The target is an EthD domain-containing protein from Cylindrobasidium torrendii FP15055 ss-10.

Target sequence: MPDSSTLPTDTTWPVPPKSSRARLLLFVRRKPGLSKEEFREYYYKHHVPSMLAIMPEPKYLKFHLMEINDEINALLESRGAETLKGYDNVMLVEAASWEDLFKIRNDEAFYKARMEDEARFIDVPSVPLPLISIPFLDD

Starting nanobody, numbered sequentially rather than by an antibody scheme: QLQLVESGGGLVQAGGSMRLSCAASGFTNLIGMGWHRQAPGKQRELVAKMAAYYAKYDDSVKGRFTISRDNTKNTVYLQMNSLKVEDTAVYYCAALVFESRRVNNYWGQGTQVTVSS

Predicted structure:
Amino acid sequence: MPDSSTLPTDTTWPVPPKSSRARLLLFVRRKPGLSKEEFREYYYKHHVPSMLAIMPEPKYLKFHLMEINDEINALLESRGAETLKGYDNVMLVEAASWEDLFKIRNDEAFYKARMEDEARFIDVPSVPLPLISIPFLDD
Amino acid sequence: QLQLVESGGGLVQAGGSMRLSCAASGFTNLIGMGWHRQAPGKQRELVAKMAAYYAKYDDSVKGRFTISRDNTKNTVYLQMNSLKVEDTAVYYCAALVFESRRVNNYWGQGTQVTVSS
Repeated sequence: MPDSSTLPTDTTWPVPPKSSRARLLLFVRRKPGLSKEEFREYYYKHHVPSMLAIMPEPKYLKFHLMEINDEINALLESRGAETLKGYDNVMLVEAASWEDLFKIRNDEAFYKARMEDEARFIDVPSVPLPLISIPFLDD
Repeated sequence: QLQLVESGGGLVQAGGSMRLSCAASGFTNLIGMGWHRQAPGKQRELVAKMAAYYAKYDDSVKGRFTISRDNTKNTVYLQMNSLKVEDTAVYYCAALVFESRRVNNYWGQGTQVTVSS
């Protein structure tokens, strides 16, 4: 018998190069005592506008704020899937390079403002997950 | 209609002080206000900006300039102390507006600040 590997390798495809775009996920928990509605109100209507105004060169960042979809999590769990627990929001931050992303995020005025303001509505610290993308379809 | 009304500026001796003000009206999605300056033959550069209670300053003015805001009037002030000849420039008020997934600047007409030695 040929080896019983589950990895058939007789057909190969060109692999796109790893993207040089920086992609960082930040997993966010709301501060104890806030409802989801209070957290989202402050986050979207107060925190984000203030941070966009103070950050250097906001045109070099792209980011999304993403809510955890409780209804779809419940559906997946009802069918036996394990889902991520314990977070209220996930933010994806992108820039053309890690140098660009860190230059903006580590700007002294922006960093201080962000830390102070996050402490008002986030159960700090948020959890970072830096990613390397291999963009088969789009980058 | 959108308006930025600047006041202040003029001539001052080195070491002196001056206060600029700018009132914004008619803006929706105004997320911050600030000041930029442009010396002859140079590009316009950030001096200071403020959003809510948070401020950012250019390194060349830290400790000498203070930006503040009267939230009830959408008015921003720039207190400039210990002025130097190199602070000579046209100072532009900026309204920072979030629109079309971008932060855009709207500019005032500018006011000349001249620091003499």

Every structure and every effect on binding described here comes from computation, and none has been measured.

The first design changes isoleucine 31 to tyrosine in CDR1 of the starting nanobody, which is the initial reference. Ile31 rests against the target's Pro49, Leu52 and Ala53, a nonpolar patch on a helix. Predicted affinity decreases sharply, and the edit is dropped. The variant cannot be placed on the target with confidence, so its contacts are unknown. A plausible reading is that the patch suits a compact aliphatic side chain and has no room for a large ring with a polar tip.

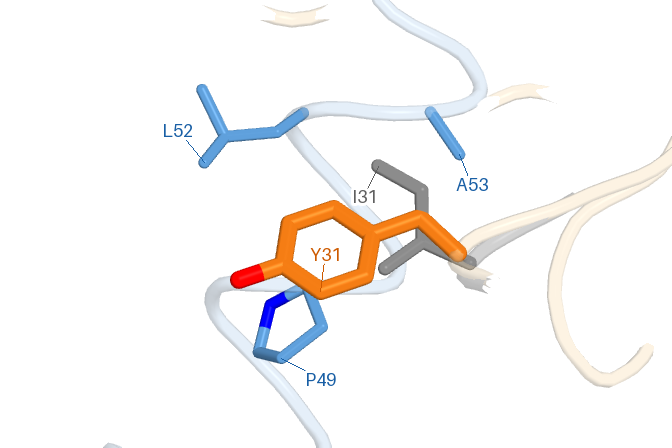
Isoleucine 31 to tyrosine, with the old side chain in gray, the new one in orange and the target's Pro49, Leu52 and Ala53 in blue. Dashes in these pictures mark polar contacts in a single prediction; the text goes by what most predictions agree on, which may be fewer bonds.

In CDR2, the next design changes alanine 51 to valine. The alanine's methyl group lies against Ser50 on the same target helix. The result is a large decrease in predicted affinity, and Ala51 stays. No reliable model of the complex emerges. Valine branches close to the backbone, and its two extra methyl groups probably crowd a spot where the loop approaches the helix closely.

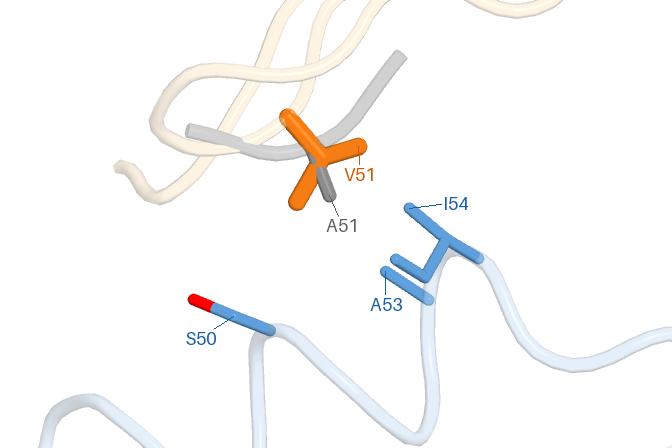
Alanine 51 to valine, beside the target's Ser50, Ala53 and Ile54.

Alanine 55 to glutamate alters a CDR2 residue that only grazes the target's Ile54 and Ala109. Predicted affinity falls far below that of the reference, which is kept. The binding arrangement becomes uncertain, but the likely difficulty is a long, charged side chain beside two nonpolar residues, where it would shed water without gaining a partner. Light contact does not necessarily mean spare room.

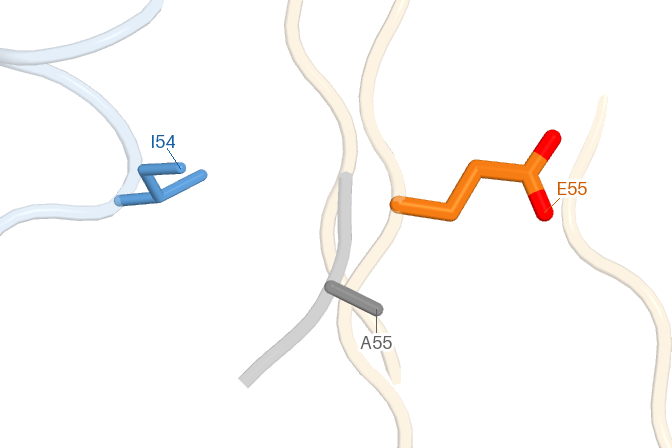
Alanine 55 to glutamate, shown with the target's Ile54.

Two CDR2 edits come together in the next design: tyrosine 53 to glutamate and lysine 56 to valine. Tyr53 has no consistent contact with the target, while Lys56 forms a salt bridge with the target's Asp107 and leans on its Ala109. Predicted affinity increases, and this design becomes the reference. Glu53 now pairs with the target's Arg120, and Val56 sits against the target's Ile54 and Ala109. The bridge to Asp107 is gone, as is one between the binder's framework Lys62 and the target's Glu108. Either an acidic residue near Arg120 or the new nonpolar contact could outweigh those losses, and this comparison alone cannot separate the two edits.

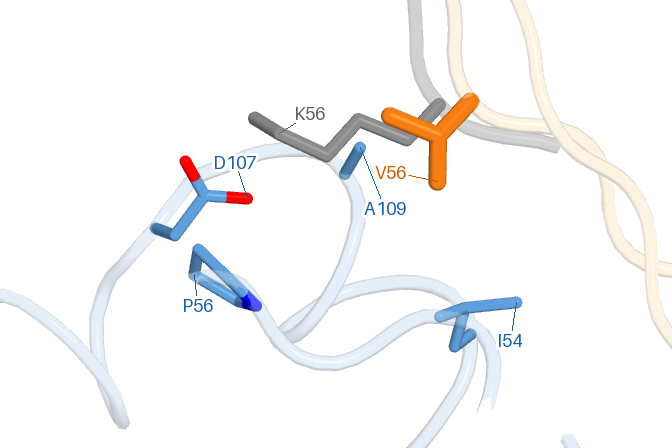
Lysine 56 to valine, among the target's Ile54, Pro56, Asp107 and Ala109.

Glutamate 53 to aspartate shortens the binder side chain that reaches the target's Arg120 while keeping its charge. Predicted affinity is essentially unchanged, so the reference retains Glu53. Asp53 makes no lasting contact with the target. Since the salt bridge disappears at no evident cost, that particular pairing probably contributes little, although a negative charge in the vicinity may still be useful.

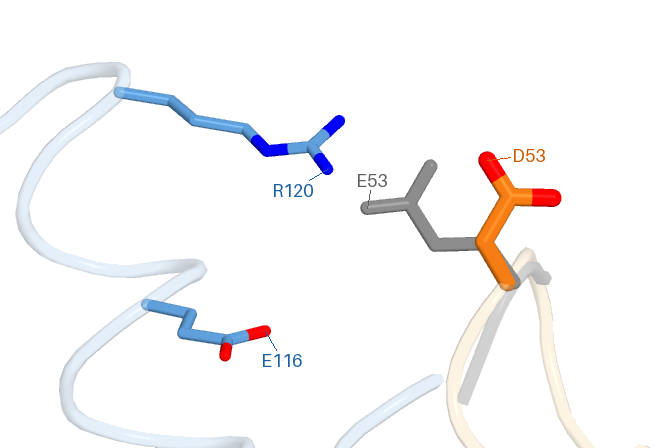
Glutamate 53 to aspartate, near the target's Glu116 and Arg120.

Another design combines glycine 32 to serine in CDR1 with tyrosine 54 to glycine in CDR2. Gly32 just brushes the target's Ala53. Tyr54 lies against the target's Met51, Ile54, Ala113 and Asp117, spanning two helices, and forms hydrogen bonds with Asp117 and Arg120. Predicted affinity decreases steeply, and neither edit is kept. The complex is too uncertain to show new contacts. Removing the tyrosine side chain would leave a gap and loosen the loop, which is a likely cause, but the serine may also do harm.

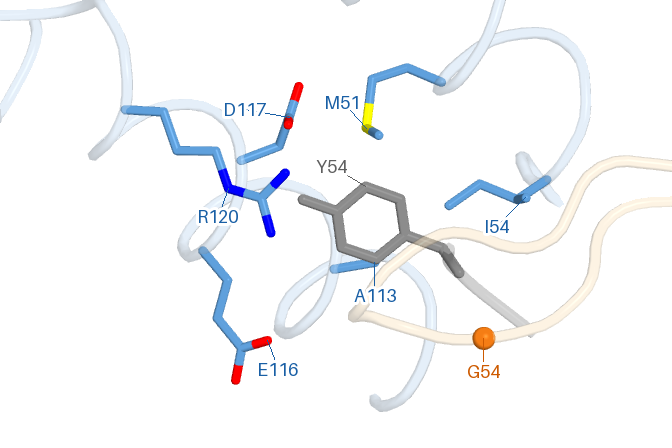
Tyrosine 54 to glycine, with the target's Met51, Ile54, Ala113, Glu116, Asp117 and Arg120.

Tyrosine 54 to asparagine is next paired with phenylalanine 98 to leucine. Tyr54 holds the contacts across both target helices, and Phe98, in CDR3, touches the target's Leu52. A large decrease in predicted affinity leaves the reference in place. With no dependable structure, the reason has to be inferred: asparagine can form hydrogen bonds but lacks the ring's reach and nonpolar surface, and leucine may cover Leu52 less well. The share of each edit is unknown.

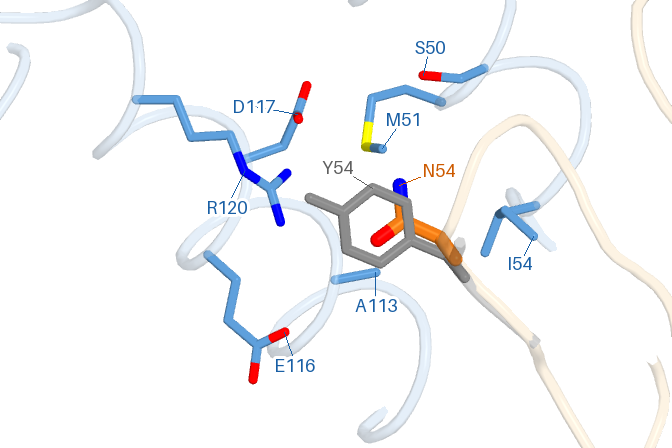
Tyrosine 54 to asparagine, with target residues including Met51, Ile54, Ala113 and Asp117.

The next design changes glutamate 53 to asparagine and tyrosine 54 to isoleucine, replacing both the partner of the target's Arg120 and the ring that lies against its Met51, Ile54 and Ala113. Predicted affinity decreases greatly, and both edits are set aside. The model does not settle on a binding position. Isoleucine is nonpolar but short, branched and without a hydroxyl, which suggests that hydrophobicity alone is not enough at position 54, though the lost charge at 53 may contribute.

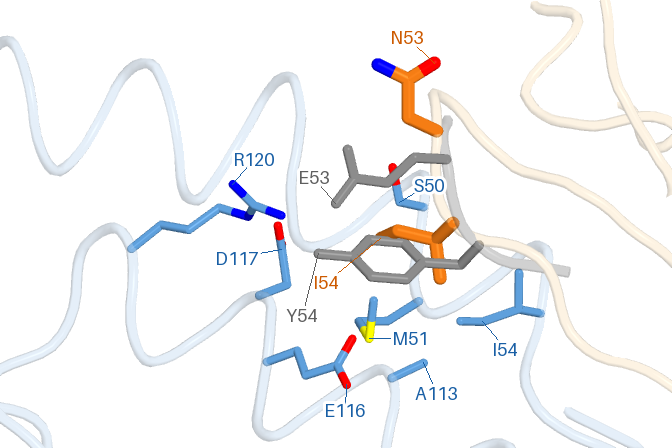
Tyrosine 54 to isoleucine and glutamate 53 to asparagine, with target residues including Met51, Ile54, Asp117 and Arg120.

In CDR3, leucine 96 to isoleucine rearranges a side chain that touches the target's Ala53. Predicted affinity increases, and Ile96 joins Glu53 and Val56 in the reference. The new residue touches the same alanine, so the contacts do not explain the gain. Branching nearer the backbone may give a closer fit or steady the base of the loop.

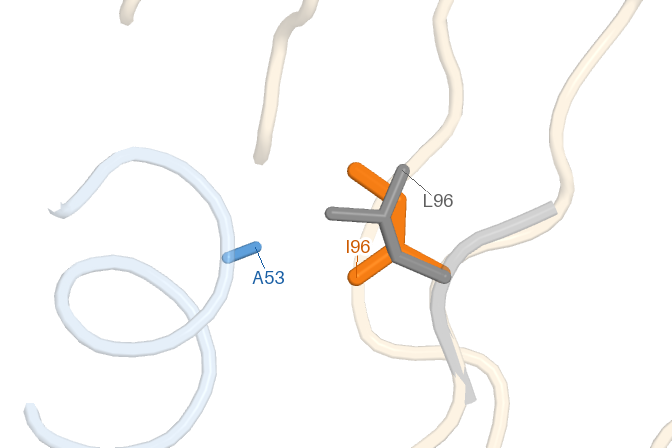
Leucine 96 to isoleucine, next to the target's Ala53.

Isoleucine 96 to threonine puts a smaller, polar residue at that same contact with the target's Ala53. This time predicted affinity decreases, and Ile96 is retained. Thr96 still reaches Ala53. Threonine branches at the same carbon as isoleucine, so branching alone seems insufficient, and the position probably needs nonpolar bulk as well.

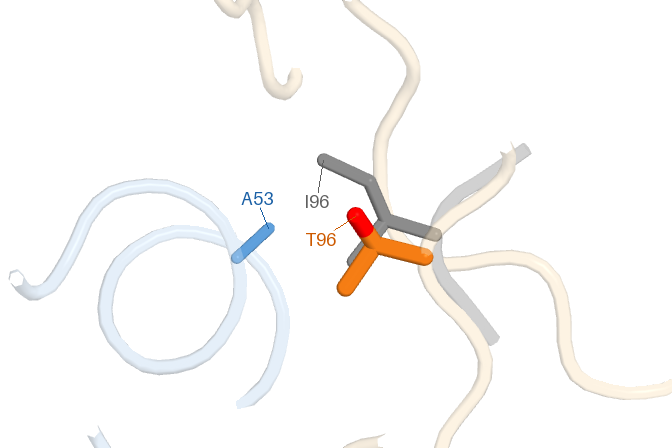
Isoleucine 96 to threonine, next to the target's Ala53.

Valine 56 to lysine restores the starting residue at a CDR2 position where valine contacts the target's Ile54 and Ala109. Predicted affinity increases, making this design the reference. Lys56 keeps the contact with Ala109 and regains its salt bridge to the target's Asp107. Elsewhere, the binder's Lys62 again pairs with the target's Glu108, its Ala51 gains contact with the target's Ile54, and its Glu53 is no longer close to the like charge of the target's Asp117. Lysine appears to suit this acidic edge better than valine does. That also suggests the earlier paired gain came from the edit at position 53, although position 96 has changed in between.

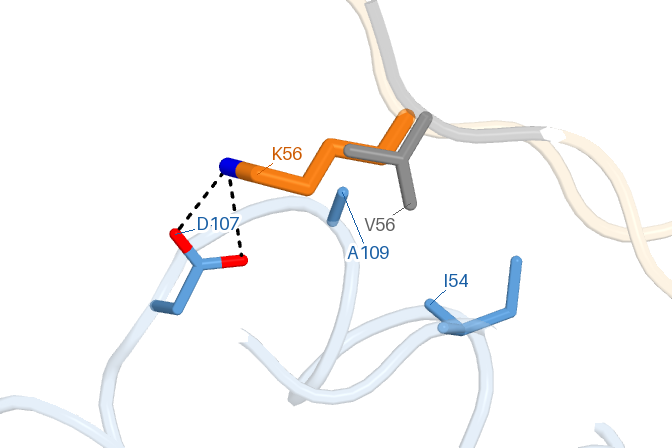
Valine 56 to lysine, with the target's Ile54, Asp107 and Ala109.

Tyrosine 54 to arginine is made as a single edit. In this reference, Tyr54 contacts the target's Met51, Ile54, Ala113, Glu116 and Asp117, and forms hydrogen bonds with both the side chain and the backbone of Asp117. Predicted affinity decreases sharply, so the tyrosine stays. No trustworthy placement is found for the variant. Arginine might seem a match for the two acidic residues, but much of the site is nonpolar, and a flexible charged chain probably cannot fill it as the ring does. Here the loss belongs to position 54 alone.

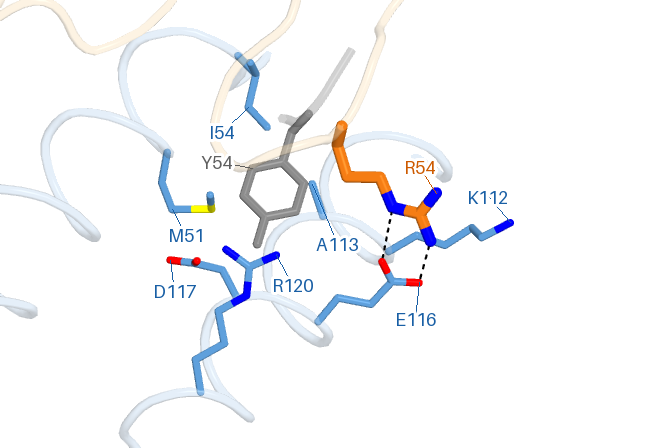
Tyrosine 54 to arginine, with target residues including Met51, Ile54, Glu116 and Asp117.

Lysine 49 to tryptophan accompanies tyrosine 54 to leucine in another CDR2 design. Lys49 forms hydrogen bonds to the backbone of the target's Ala53 and Met55 and lies along its Ile54, while Tyr54 reaches across to the target's Asp117. The decrease in predicted affinity is large, and the reference stands. New contacts cannot be read with any confidence. Tryptophan is unlikely to reproduce the way lysine's amino group meets backbone carbonyls at a helix end, and leucine's side chain cannot form hydrogen bonds, so either edit could be responsible.

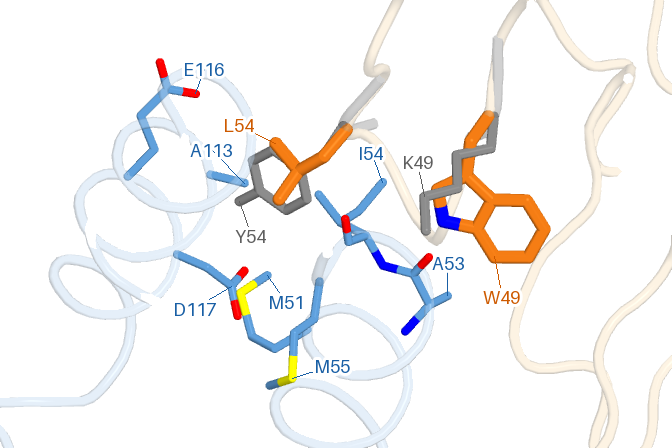
Tyrosine 54 to leucine and lysine 49 to tryptophan, laid onto the reference's pose, with target residues including Ala53, Ile54, Met55 and Asp117.

A further design changes glutamate 53 to tyrosine and tyrosine 54 to histidine. Glu53 pairs with the target's Arg120 while sitting near the like charge of its Glu116, and Tyr54 spans the two target helices. Predicted affinity decreases by a wide margin, and neither edit is carried forward. Tyr53 finds no stable partner. His54 touches only the target's Ile54 and Ala113, without the hydrogen bonds to Asp117, and the binder's Ile96 loses contact with the target's Ala53. The smaller ring seems to fill only part of the site, though reversing the edit at 53 may add to the loss.

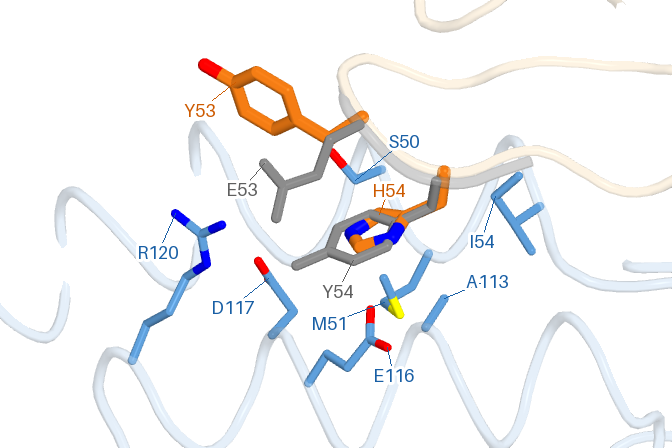
Tyrosine 54 to histidine and glutamate 53 to tyrosine, with target residues including Ile54, Ala113, Asp117 and Arg120.

Glutamate 53 to aspartate is also made with Lys56 and Ile96 in place, where Glu53 lies near the target's Glu116 and bridges to its Arg120. Predicted affinity holds about level, and the reference keeps Glu53. Asp53 has no persistent target contact. The salt bridge may be worth little because it is exposed to water, or its loss may be offset by less repulsion from Glu116.

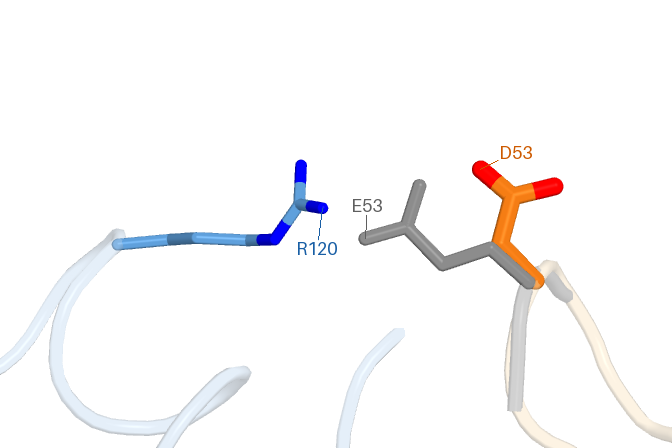
Glutamate 53 to aspartate, shown with the target's Arg120.

The best design overall is the reference produced by valine 56 to lysine. It differs from the start only by tyrosine 53 to glutamate and leucine 96 to isoleucine, and its predicted affinity is much higher, with a confidently modelled interface.

Its sequence is: QLQLVESGGGLVQAGGSMRLSCAASGFTNLIGMGWHRQAPGKQRELVAKMAAEYAKYDDSVKGRFTISRDNTKNTVYLQMNSLKVEDTAVYYCAAIVFESRRVNNYWGQGTQVTVSS

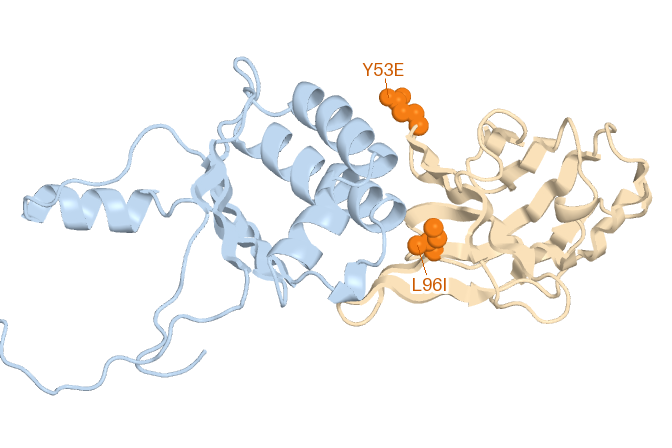
The whole final complex, with the target in pale blue, the binder in pale orange and the side chains that differ from the start, Glu53 and Ile96, as orange spheres.

The predictions favor a binder that covers the target's helix from Pro49 to Ile54 with closely fitting nonpolar side chains: isoleucine at 31, alanine at 51, and isoleucine rather than leucine or threonine at 96. The binder's Phe98 and Val103 extend this surface over the target's Leu52, and its Lys49 bonds to the backbone at the helix end, though none of these three is tested alone. Position 54 favors tyrosine, whose ring spans two helices and whose hydroxyl can bond to the target's Asp117. Every design that replaces it has much lower predicted affinity, although only arginine is tested in isolation.

Around that core, the predictions favor complementary charge: lysine at 56 facing the target's Asp107, accompanied by Lys62 facing its Glu108, and either glutamate or aspartate at 53, where a direct bridge to Arg120 appears optional. They weigh against added bulk at binder positions 31 and 51, glutamate at 55, a small polar residue at 96, and giving up Tyr54.